# Reading an Antibody Interface, One Edit at a Time

The target is a WXG100 family type VII secretion target from *Segatella copri*; the sequence shown may be one domain of it.

Target sequence: MANDSSMLNIDMVEQFGKNIANVSAQTLEIFSRLGQQLQTVNSVWNDDNYDNFQDNFEHNIMKKIQEVSAEMELFSDYIKKQCEIQRMYKANKYR

The binder is an antibody Fv, with its heavy chain (H:) and light chain (L:) each numbered sequentially from its first residue.

Starting design: VH: QVQLVQSGAEVKKPGASVKVSCKASGYTDLFAIMNWVRQATGQGLEWMGGMLPHAGSTGYAQKFQGRVTMTTNTAISTAYMELSSLRSEDTAVYYCVRISVFYSSSSGGNASVPWGQGTLVTVSS VL: QSVLTQPPSASGTPGQRVTISCSGSSSNIGSLYVSWYQQLPGTAPKLLIYSNKKRPSGVPDRFSGSKSGTSASLAIGGLQSEDEADYYCAAWDSSSLYLYVFGGGTRLTVL

Predicted complex (target, then binder):
Amino acid sequence: MANDSSMLNIDMVEQFGKNIANVSAQTLEIFSRLGQQLQTVNSVWNDDNYDNFQDNFEHNIMKKIQEVSAEMELFSDYIKKQCEIQRMYKANKYR
Amino acid sequence: QVQLVQSGAEVKKPGASVKVSCKASGYTDLFAIMNWVRQATGQGLEWMGGMLPHAGSTGYAQKFQGRVTMTTNTAISTAYMELSSLRSEDTAVYYCVRISVFYSSSSGGNASVPWGQGTLVTVSS
Amino acid sequence: QSVLTQPPSASGTPGQRVTISCSGSSSNIGSLYVSWYQQLPGTAPKLLIYSNKKRPSGVPDRFSGSKSGTSASLAIGGLQSEDEADYYCAAWDSSSLYLYVFGGGTRLTVL
């Protein structure tokens, strides 16, 4: 019983994988800009409460975003590999 | 704990290109921008450009626009800077440096801006 | 023709306090964090101060940074002969996420 994989539109699945990678890249850029914006806020908010907020933002929020981006990159890579496998099967099969 | 190791010295003729590599080891911060900075003998530091490696986006200093290309291979944690149409005034030590957008504690609570050891590029006829 | 302006040299005697100024604009020092780098002869620069005034581990507390308006200052108290080096200020510039600007450097001599 052959593993009869059923990916009917490899180009569509591949494009979705590319969209995931693009979203991951855009997320890193957006939060990088937000981190810089937080620095500018220090010019009008410069007390211990700001320092605590900045520390929390950098250690918790930015760390979580980095973890999400890393997982999205892994998922995009998985889709890319599956599409390569499917193209190889279809090229070798009589369809 | 992050270390940056650059490729070896290069001697080039005017009009040639050079490609310098910079391999990172240790923890990689996805928000760290890989920068390339050069320093001619007896001169100050000159920023050439930067790249957010996992986003693939770049920014180049206007002086180098059209001559510089910065790329990365994230699978092997290596960044590259290629400078084309070399002139004698491009003779300098070229550094890679990882500069984070944010400075949370990393690698045991020590803020880190690692610099590569530098790569001497000599352009002479 | 650095974007940030530093005096080209500074000097002091052992034990004294020396300051190095760094002048920028609203798009860099005025809105974003300042870093300071120390460069000993023949070596790559090394982070000395980050986030305007913070010291990484291993940097003595006689080094301090401050920022006011579009200017920043590095102060070195209790000056020692090993402090002879080139010192650079640097900052991100808000014109671009990727734009990082340096001062021209200050050569510090300990007399």

Both the structures and the verdicts on whether an edit raises, lowers or preserves binding are computed, not measured.

Each round applies its edits to the best design so far, called the parent.

## CDR-H1 and CDR-H2 of the heavy chain

The first round edits CDR-H2, with H:L52K. The edit is predicted to leave the binder's hold on the target looser than the parent's, so H:L52 stays. In the parent, this leucine packs against target L28. The lysine gives that up for a salt bridge with target E29, and the nearby contact between H:A55 and target A25 disappears too. The likely lesson is that a new charge pair doesn't repay the lost greasy contact here.

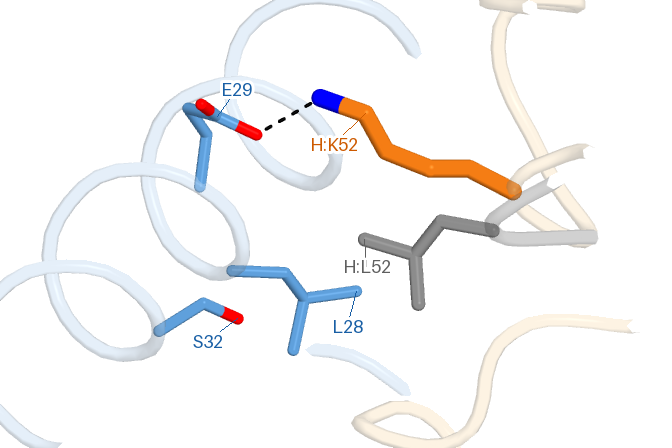
Close-up of H:L52K, with the old side chain in gray, the new one in orange and target residues L28, E29 and S32 in blue. Only one of the repeated predictions is pictured each time, with dashes for its possible hydrogen bonds; the description keeps to bonds found in a majority of the models.

The next round combines H:F31I in CDR-H1 with L:S31T in CDR-L1 and L:S96I in CDR-L3. The trio was evaluated for its effect on binding, and the predicted call is neutral; the parent stands. H:F31 packs against target L28, F31, S32, M62, I65 and Q66. Isoleucine keeps only L28 and Q66, while its backbone hydrogen-bonds to Q66. L:T31 keeps the backbone hydrogen bond to target T40 and adds packing there; L:96 has no steady contact either way. Any cost of the smaller side chain at H:31 may be offset elsewhere, but the combination can't show that.

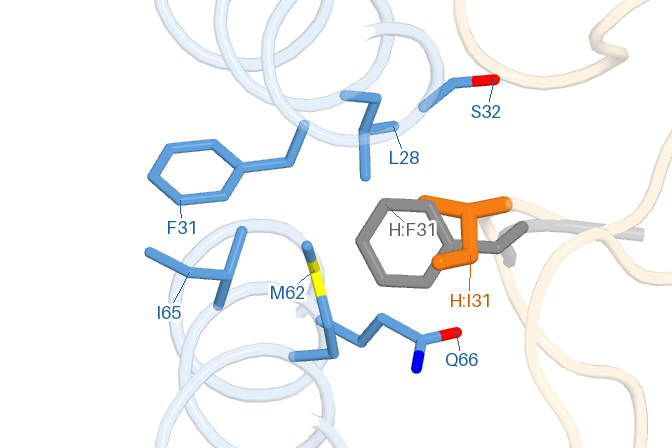
Close-up of H:F31I with target residues L28, F31, S32, M62, I65 and Q66.

Now H:31 is edited alone, as H:F31M. Applied to the parent, this edit is predicted to disfavor binding, so phenylalanine remains. Methionine is still greasy and still packs against target L28, F31, M62 and Q66, but it loses S32 and I65. H:D29 gains a hydrogen bond to target Q66, evidently without making up the difference. Contacts alone don't settle why, since isoleucine touched even fewer residues in its neutral combination.

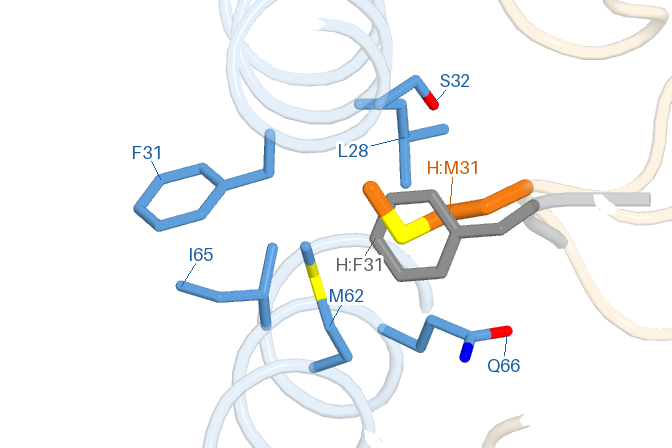
Close-up of H:F31M with target residues L28, F31, S32, M62, I65 and Q66.

H:S57D returns to CDR-H2. It is predicted to weaken binding and isn't carried forward. The parent's serine hydrogen-bonds to target E29. Aspartate puts a negative charge near that glutamate, also negative, and the hydrogen bond is gone. Repulsion between like charges is the probable reason, and new packing of H:L30 on target S69 doesn't rescue the design.

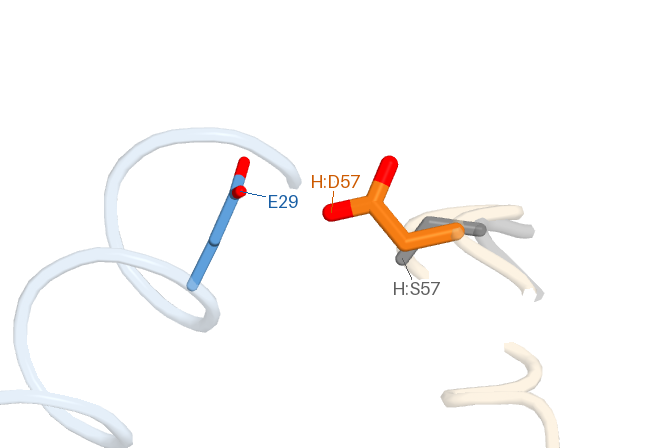
Close-up of H:S57D with target residue E29.

Back in CDR-H1, the edit is H:F31N. The annotation is strongly affinity-reducing, by prediction, and the parent is kept. Asparagine is small and polar, whereas the phenylalanine it replaces sits among largely greasy target residues, including L28, M62 and I65. That mismatch probably matters, but the model offers no trustworthy placement for the variant, so its new contacts can't be read.

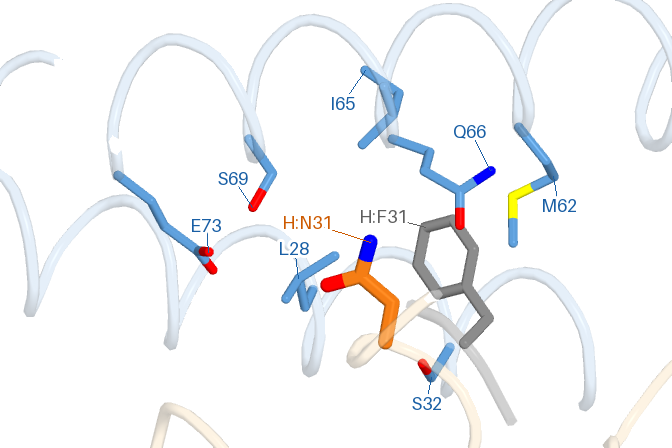
Close-up of H:F31N, laid onto the earlier design's pose, with target residues L28, S32, M62, I65, Q66, S69 and E73.

H:S57D comes back with two companions, H:S105D in CDR-H3 and L:S96H in CDR-L3. Together they are predicted to leave the hold looser than the parent's, and none is kept. This time H:D57 forms a salt bridge with target R33, yet it also packs against E29, still facing a like charge. H:D105 makes only a marginal contact with target H59, L:H96 finds no steady partner, and L:Y33 loses its hydrogen bond to target Y50. The repulsion at E29 may again outweigh the new salt bridge, though three edits share this result.

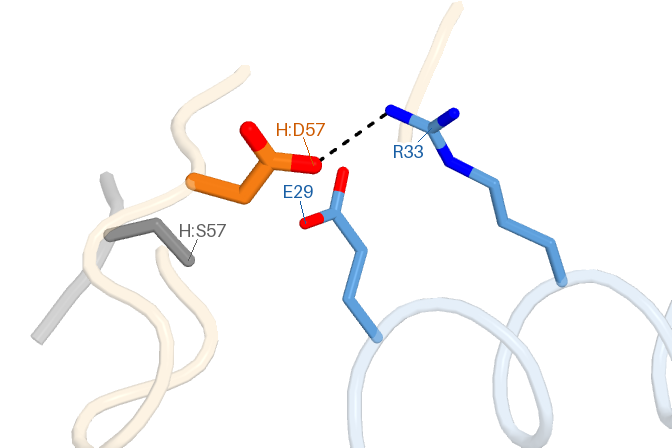
Close-up of H:S57D, from the combined edit, with target residues E29 and R33.

## CDR-H3 and the light-chain contacts

Attention moves to the middle of CDR-H3 with H:F102L. It was evaluated for its effect on binding, and the predicted call is favorable; H:L102 joins the parent. Both side chains pack against target E58 and M62, so the direct contacts look much alike. The visible change is next door: H:Y103 now packs against target Q54 and E58 and hydrogen-bonds to D55. A smaller greasy side chain may let its neighbor settle better.

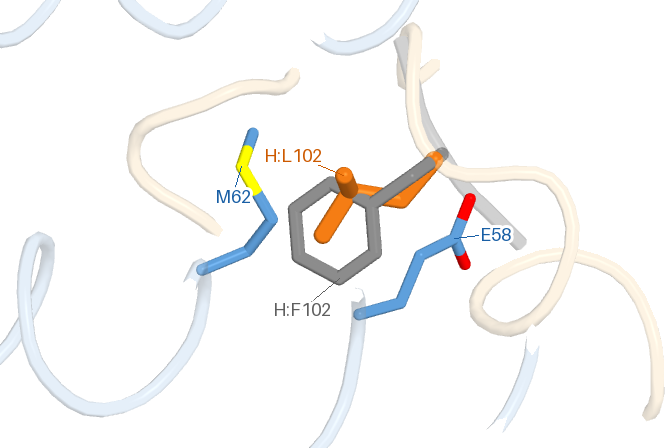
Close-up of H:F102L with target residues E58 and M62.

The next combination is H:F31R, L:Y33W and L:Y98F. Applied to the parent, it is predicted to disfavor binding strongly, and all three edits are dropped. H:R31 gains a salt bridge with target E58 but leaves the cluster of L28, F31, S32, M62 and I65. L:W33 keeps its backbone hydrogen bond to target Q39, but exchanges hydrogen bonds to Y50 and Q54 for one to N42. L:F98, lacking tyrosine's hydroxyl, packs against target E29. Exchanging a greasy aromatic for a charge at H:31 is a plausible cause, but the edits aren't separated.

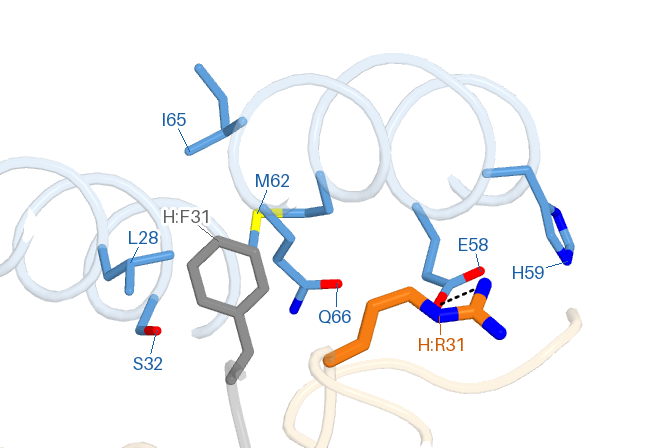
Close-up of H:F31R with target residues L28, S32, E58, H59, M62, I65 and Q66.

Three more edits arrive together: H:L102M, L:L32K and L:Y33F. The set is predicted to improve binding, and all three enter the parent. H:M102 still packs against target E58 and M62 and adds K63. L:K32 hydrogen-bonds to target Q36, including its backbone, and still packs against Q39. L:F33 gives up tyrosine's hydrogen bonds to target Y50 and Q54, yet packs against Q39, N42 and Y50 and retains its backbone hydrogen bond to Q39. Elsewhere H:S106 gains a hydrogen bond to target D55 as H:Y103 loses its own. Lysine's polar reach suits the glutamines, but credit belongs to the set.

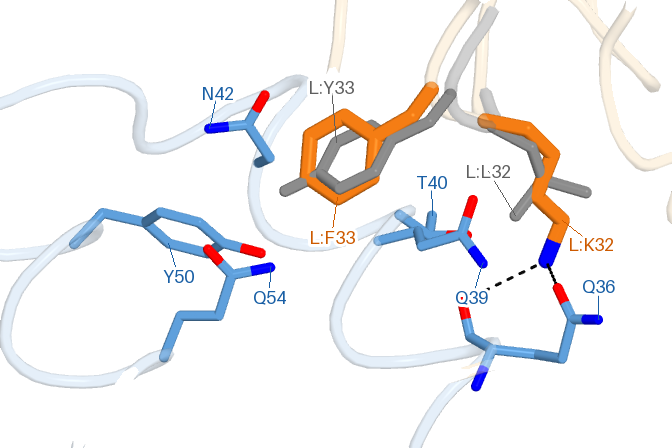
Close-up of L:Y33F and L:L32K with target residues Q36, Q39, T40, N42, Y50 and Q54.

## CDR-H1 beside target helix residues

H:L30Y sits next to the phenylalanine examined earlier. Annotation: affinity-enhancing, by prediction, and H:Y30 is carried forward. The leucine packs against target L28 and Q66, with a backbone hydrogen bond to Q66. Tyrosine keeps all of this, extends its packing to S69 and A70, and adds a hydrogen bond to E73. A larger aromatic with a polar hydroxyl probably suits this mixed surface. L:L97 also gains packing on target S32 and Q36, plus a backbone hydrogen bond to Q36.

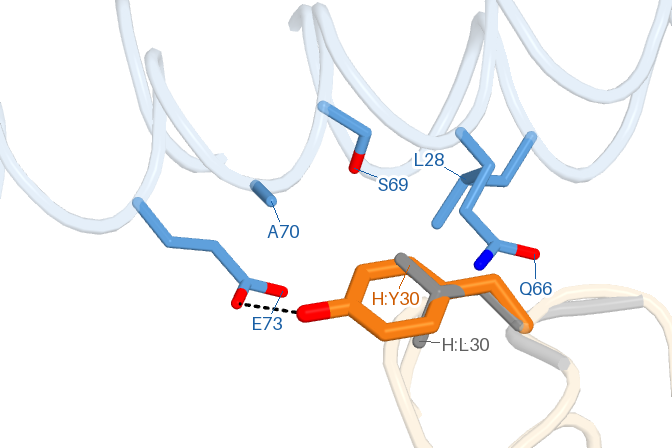
Close-up of H:L30Y with target residues L28, Q66, S69, A70 and E73.

## CDR-L3 and its neighbors

The next set joins H:L52R in CDR-H2, L:G30H in CDR-L1 and L:L97Q in CDR-L3. It is predicted to leave the hold much looser than the parent's, so none is retained. H:R52 makes a salt bridge with target E29 and a hydrogen bond to S32, but loses leucine's packing on L28 and E29. L:H30 packs against target S43. L:Q97 hydrogen-bonds to E29, but abandons packing on S32, R33 and Q36 and the backbone hydrogen bond to Q36. Polar gains seem not to cover the lost packing, though no single edit can be blamed.

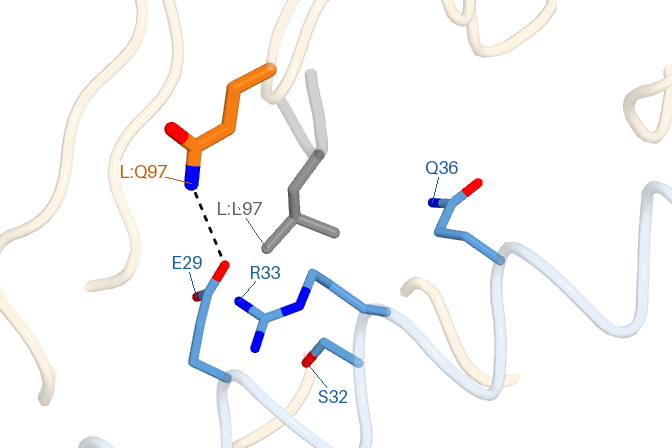
Close-up of L:L97Q with target residues E29, S32, R33 and Q36.

L:L97M tests the same CDR-L3 position alone. It was evaluated for its effect on binding, and the predicted call is neutral; leucine stays. Methionine packs against target E29, S32 and R33, trading Q36 for E29 while preserving the backbone hydrogen bond to Q36. Two flexible, greasy side chains of similar size plausibly do the same job here.

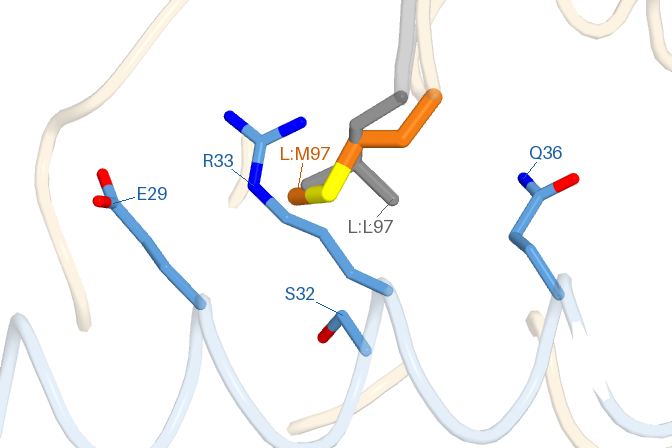
Close-up of L:L97M with target residues E29, S32, R33 and Q36.

Late in CDR-H3 comes H:S107D. Applied to the parent, it is predicted to be binding-neutral, and the serine is kept. H:S107 hydrogen-bonds to target E58 and packs against it, while its backbone hydrogen-bonds to K63. Aspartate replaces these with a salt bridge to K63. The attraction to lysine may simply balance the lost contacts with E58.

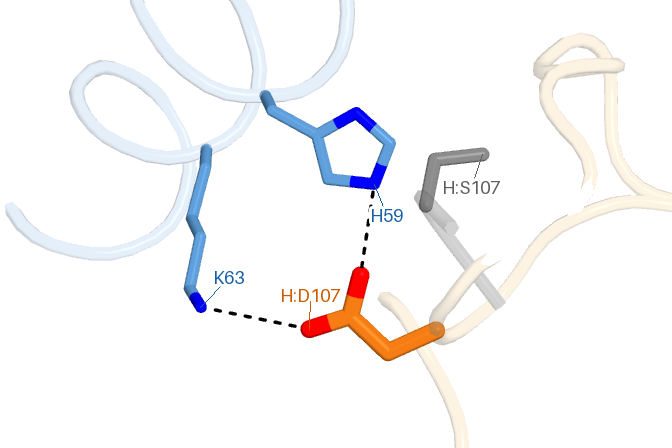
Close-up of H:S107D, with the old binder laid onto the new pose, and target residues H59 and K63.

Another trio follows: H:H54V in CDR-H2, H:S104T in CDR-H3 and L:L97Y in CDR-L3. Together they are predicted to weaken binding, and the parent is unchanged. H:V54 packs against target L28 but loses histidine's packing and hydrogen bond to E73. H:T104 stays engaged with D55 and E58 and adds packing on Q54. L:Y97 keeps leucine's contacts and adds a hydrogen bond to S32. Valine can't replace histidine's polar link to E73, which may be the cost, but the combination leaves this open.

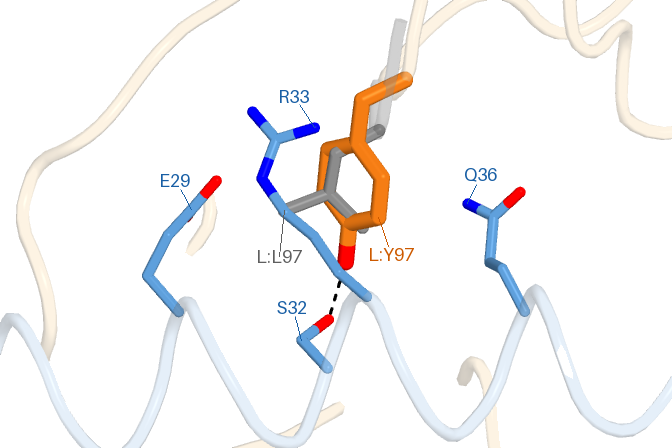
Close-up of L:L97Y with target residues E29, S32, R33 and Q36.

L:L99K changes a greasy CDR-L3 residue to a charged one. Annotation: affinity-neutral, by prediction; the parent remains. Neither side chain has a steady target contact, which probably explains why even a change of charge matters little.

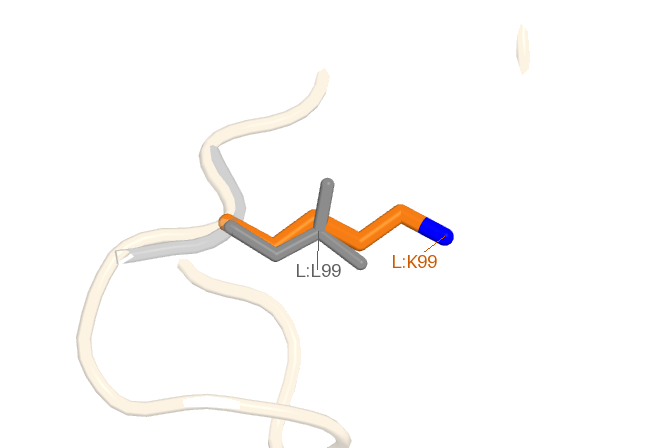
Close-up of L:L99K, with no target residue close enough to be drawn.

## The final design

The best design carries H:L30Y, H:F102M, L:L32K and L:Y33F relative to the start, and its binding is predicted to be far better.

Final design: VH: QVQLVQSGAEVKKPGASVKVSCKASGYTDYFAIMNWVRQATGQGLEWMGGMLPHAGSTGYAQKFQGRVTMTTNTAISTAYMELSSLRSEDTAVYYCVRISVMYSSSSGGNASVPWGQGTLVTVSS VL: QSVLTQPPSASGTPGQRVTISCSGSSSNIGSKFVSWYQQLPGTAPKLLIYSNKKRPSGVPDRFSGSKSGTSASLAIGGLQSEDEADYYCAAWDSSSLYLYVFGGGTRLTVL

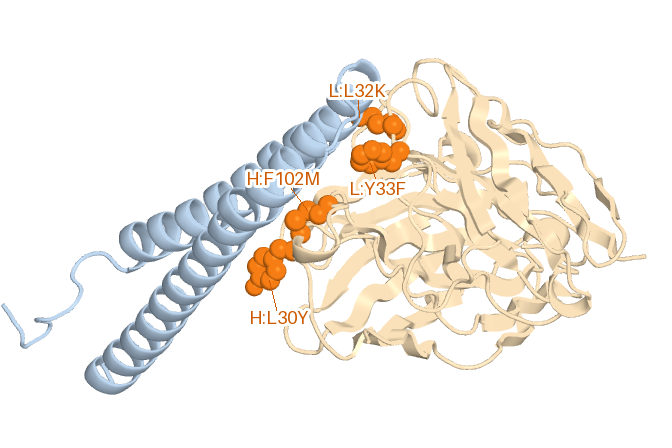
The whole final complex, with the target in pale blue, the binder in pale orange and the side chains that differ from the start as orange spheres.

## What this target wants from a binder

The predictions favor a greasy, aromatic anchor at H:31, set among target L28, F31, S32, M62 and I65. Methionine is less favored, asparagine much less, and arginine appears only in a strongly unfavorable combination. Isoleucine's neutral result also comes from a combination, so it remains a possibility rather than a proven equal. Beside it, H:30 favors tyrosine, which can pack broadly and reach target E73.

At H:52, keep leucine against target L28: lysine is unfavorable alone, and arginine fares badly in company. At H:57, a small, uncharged serine suits target E29, and aspartate is best avoided. Histidine at H:54 is worth keeping for its link to E73, though valine was never tested alone.

In CDR-H3, H:102 favors a flexible greasy side chain near target E58 and M62. Leucine improves on phenylalanine by itself; methionine's further gain is shared with L:K32 and L:F33. Those light-chain residues suit the polar stretch around target Q36 and Q39 as a set. H:107 accepts serine or aspartate.

At L:97, leucine and methionine look interchangeable, while glutamine and tyrosine appear only in unfavorable combinations. L:99 lies outside the contact surface and tolerates change. Overall, the predictions favor keeping the greasy core intact, placing polar groups at its edge, and never trading core packing for a lone salt bridge.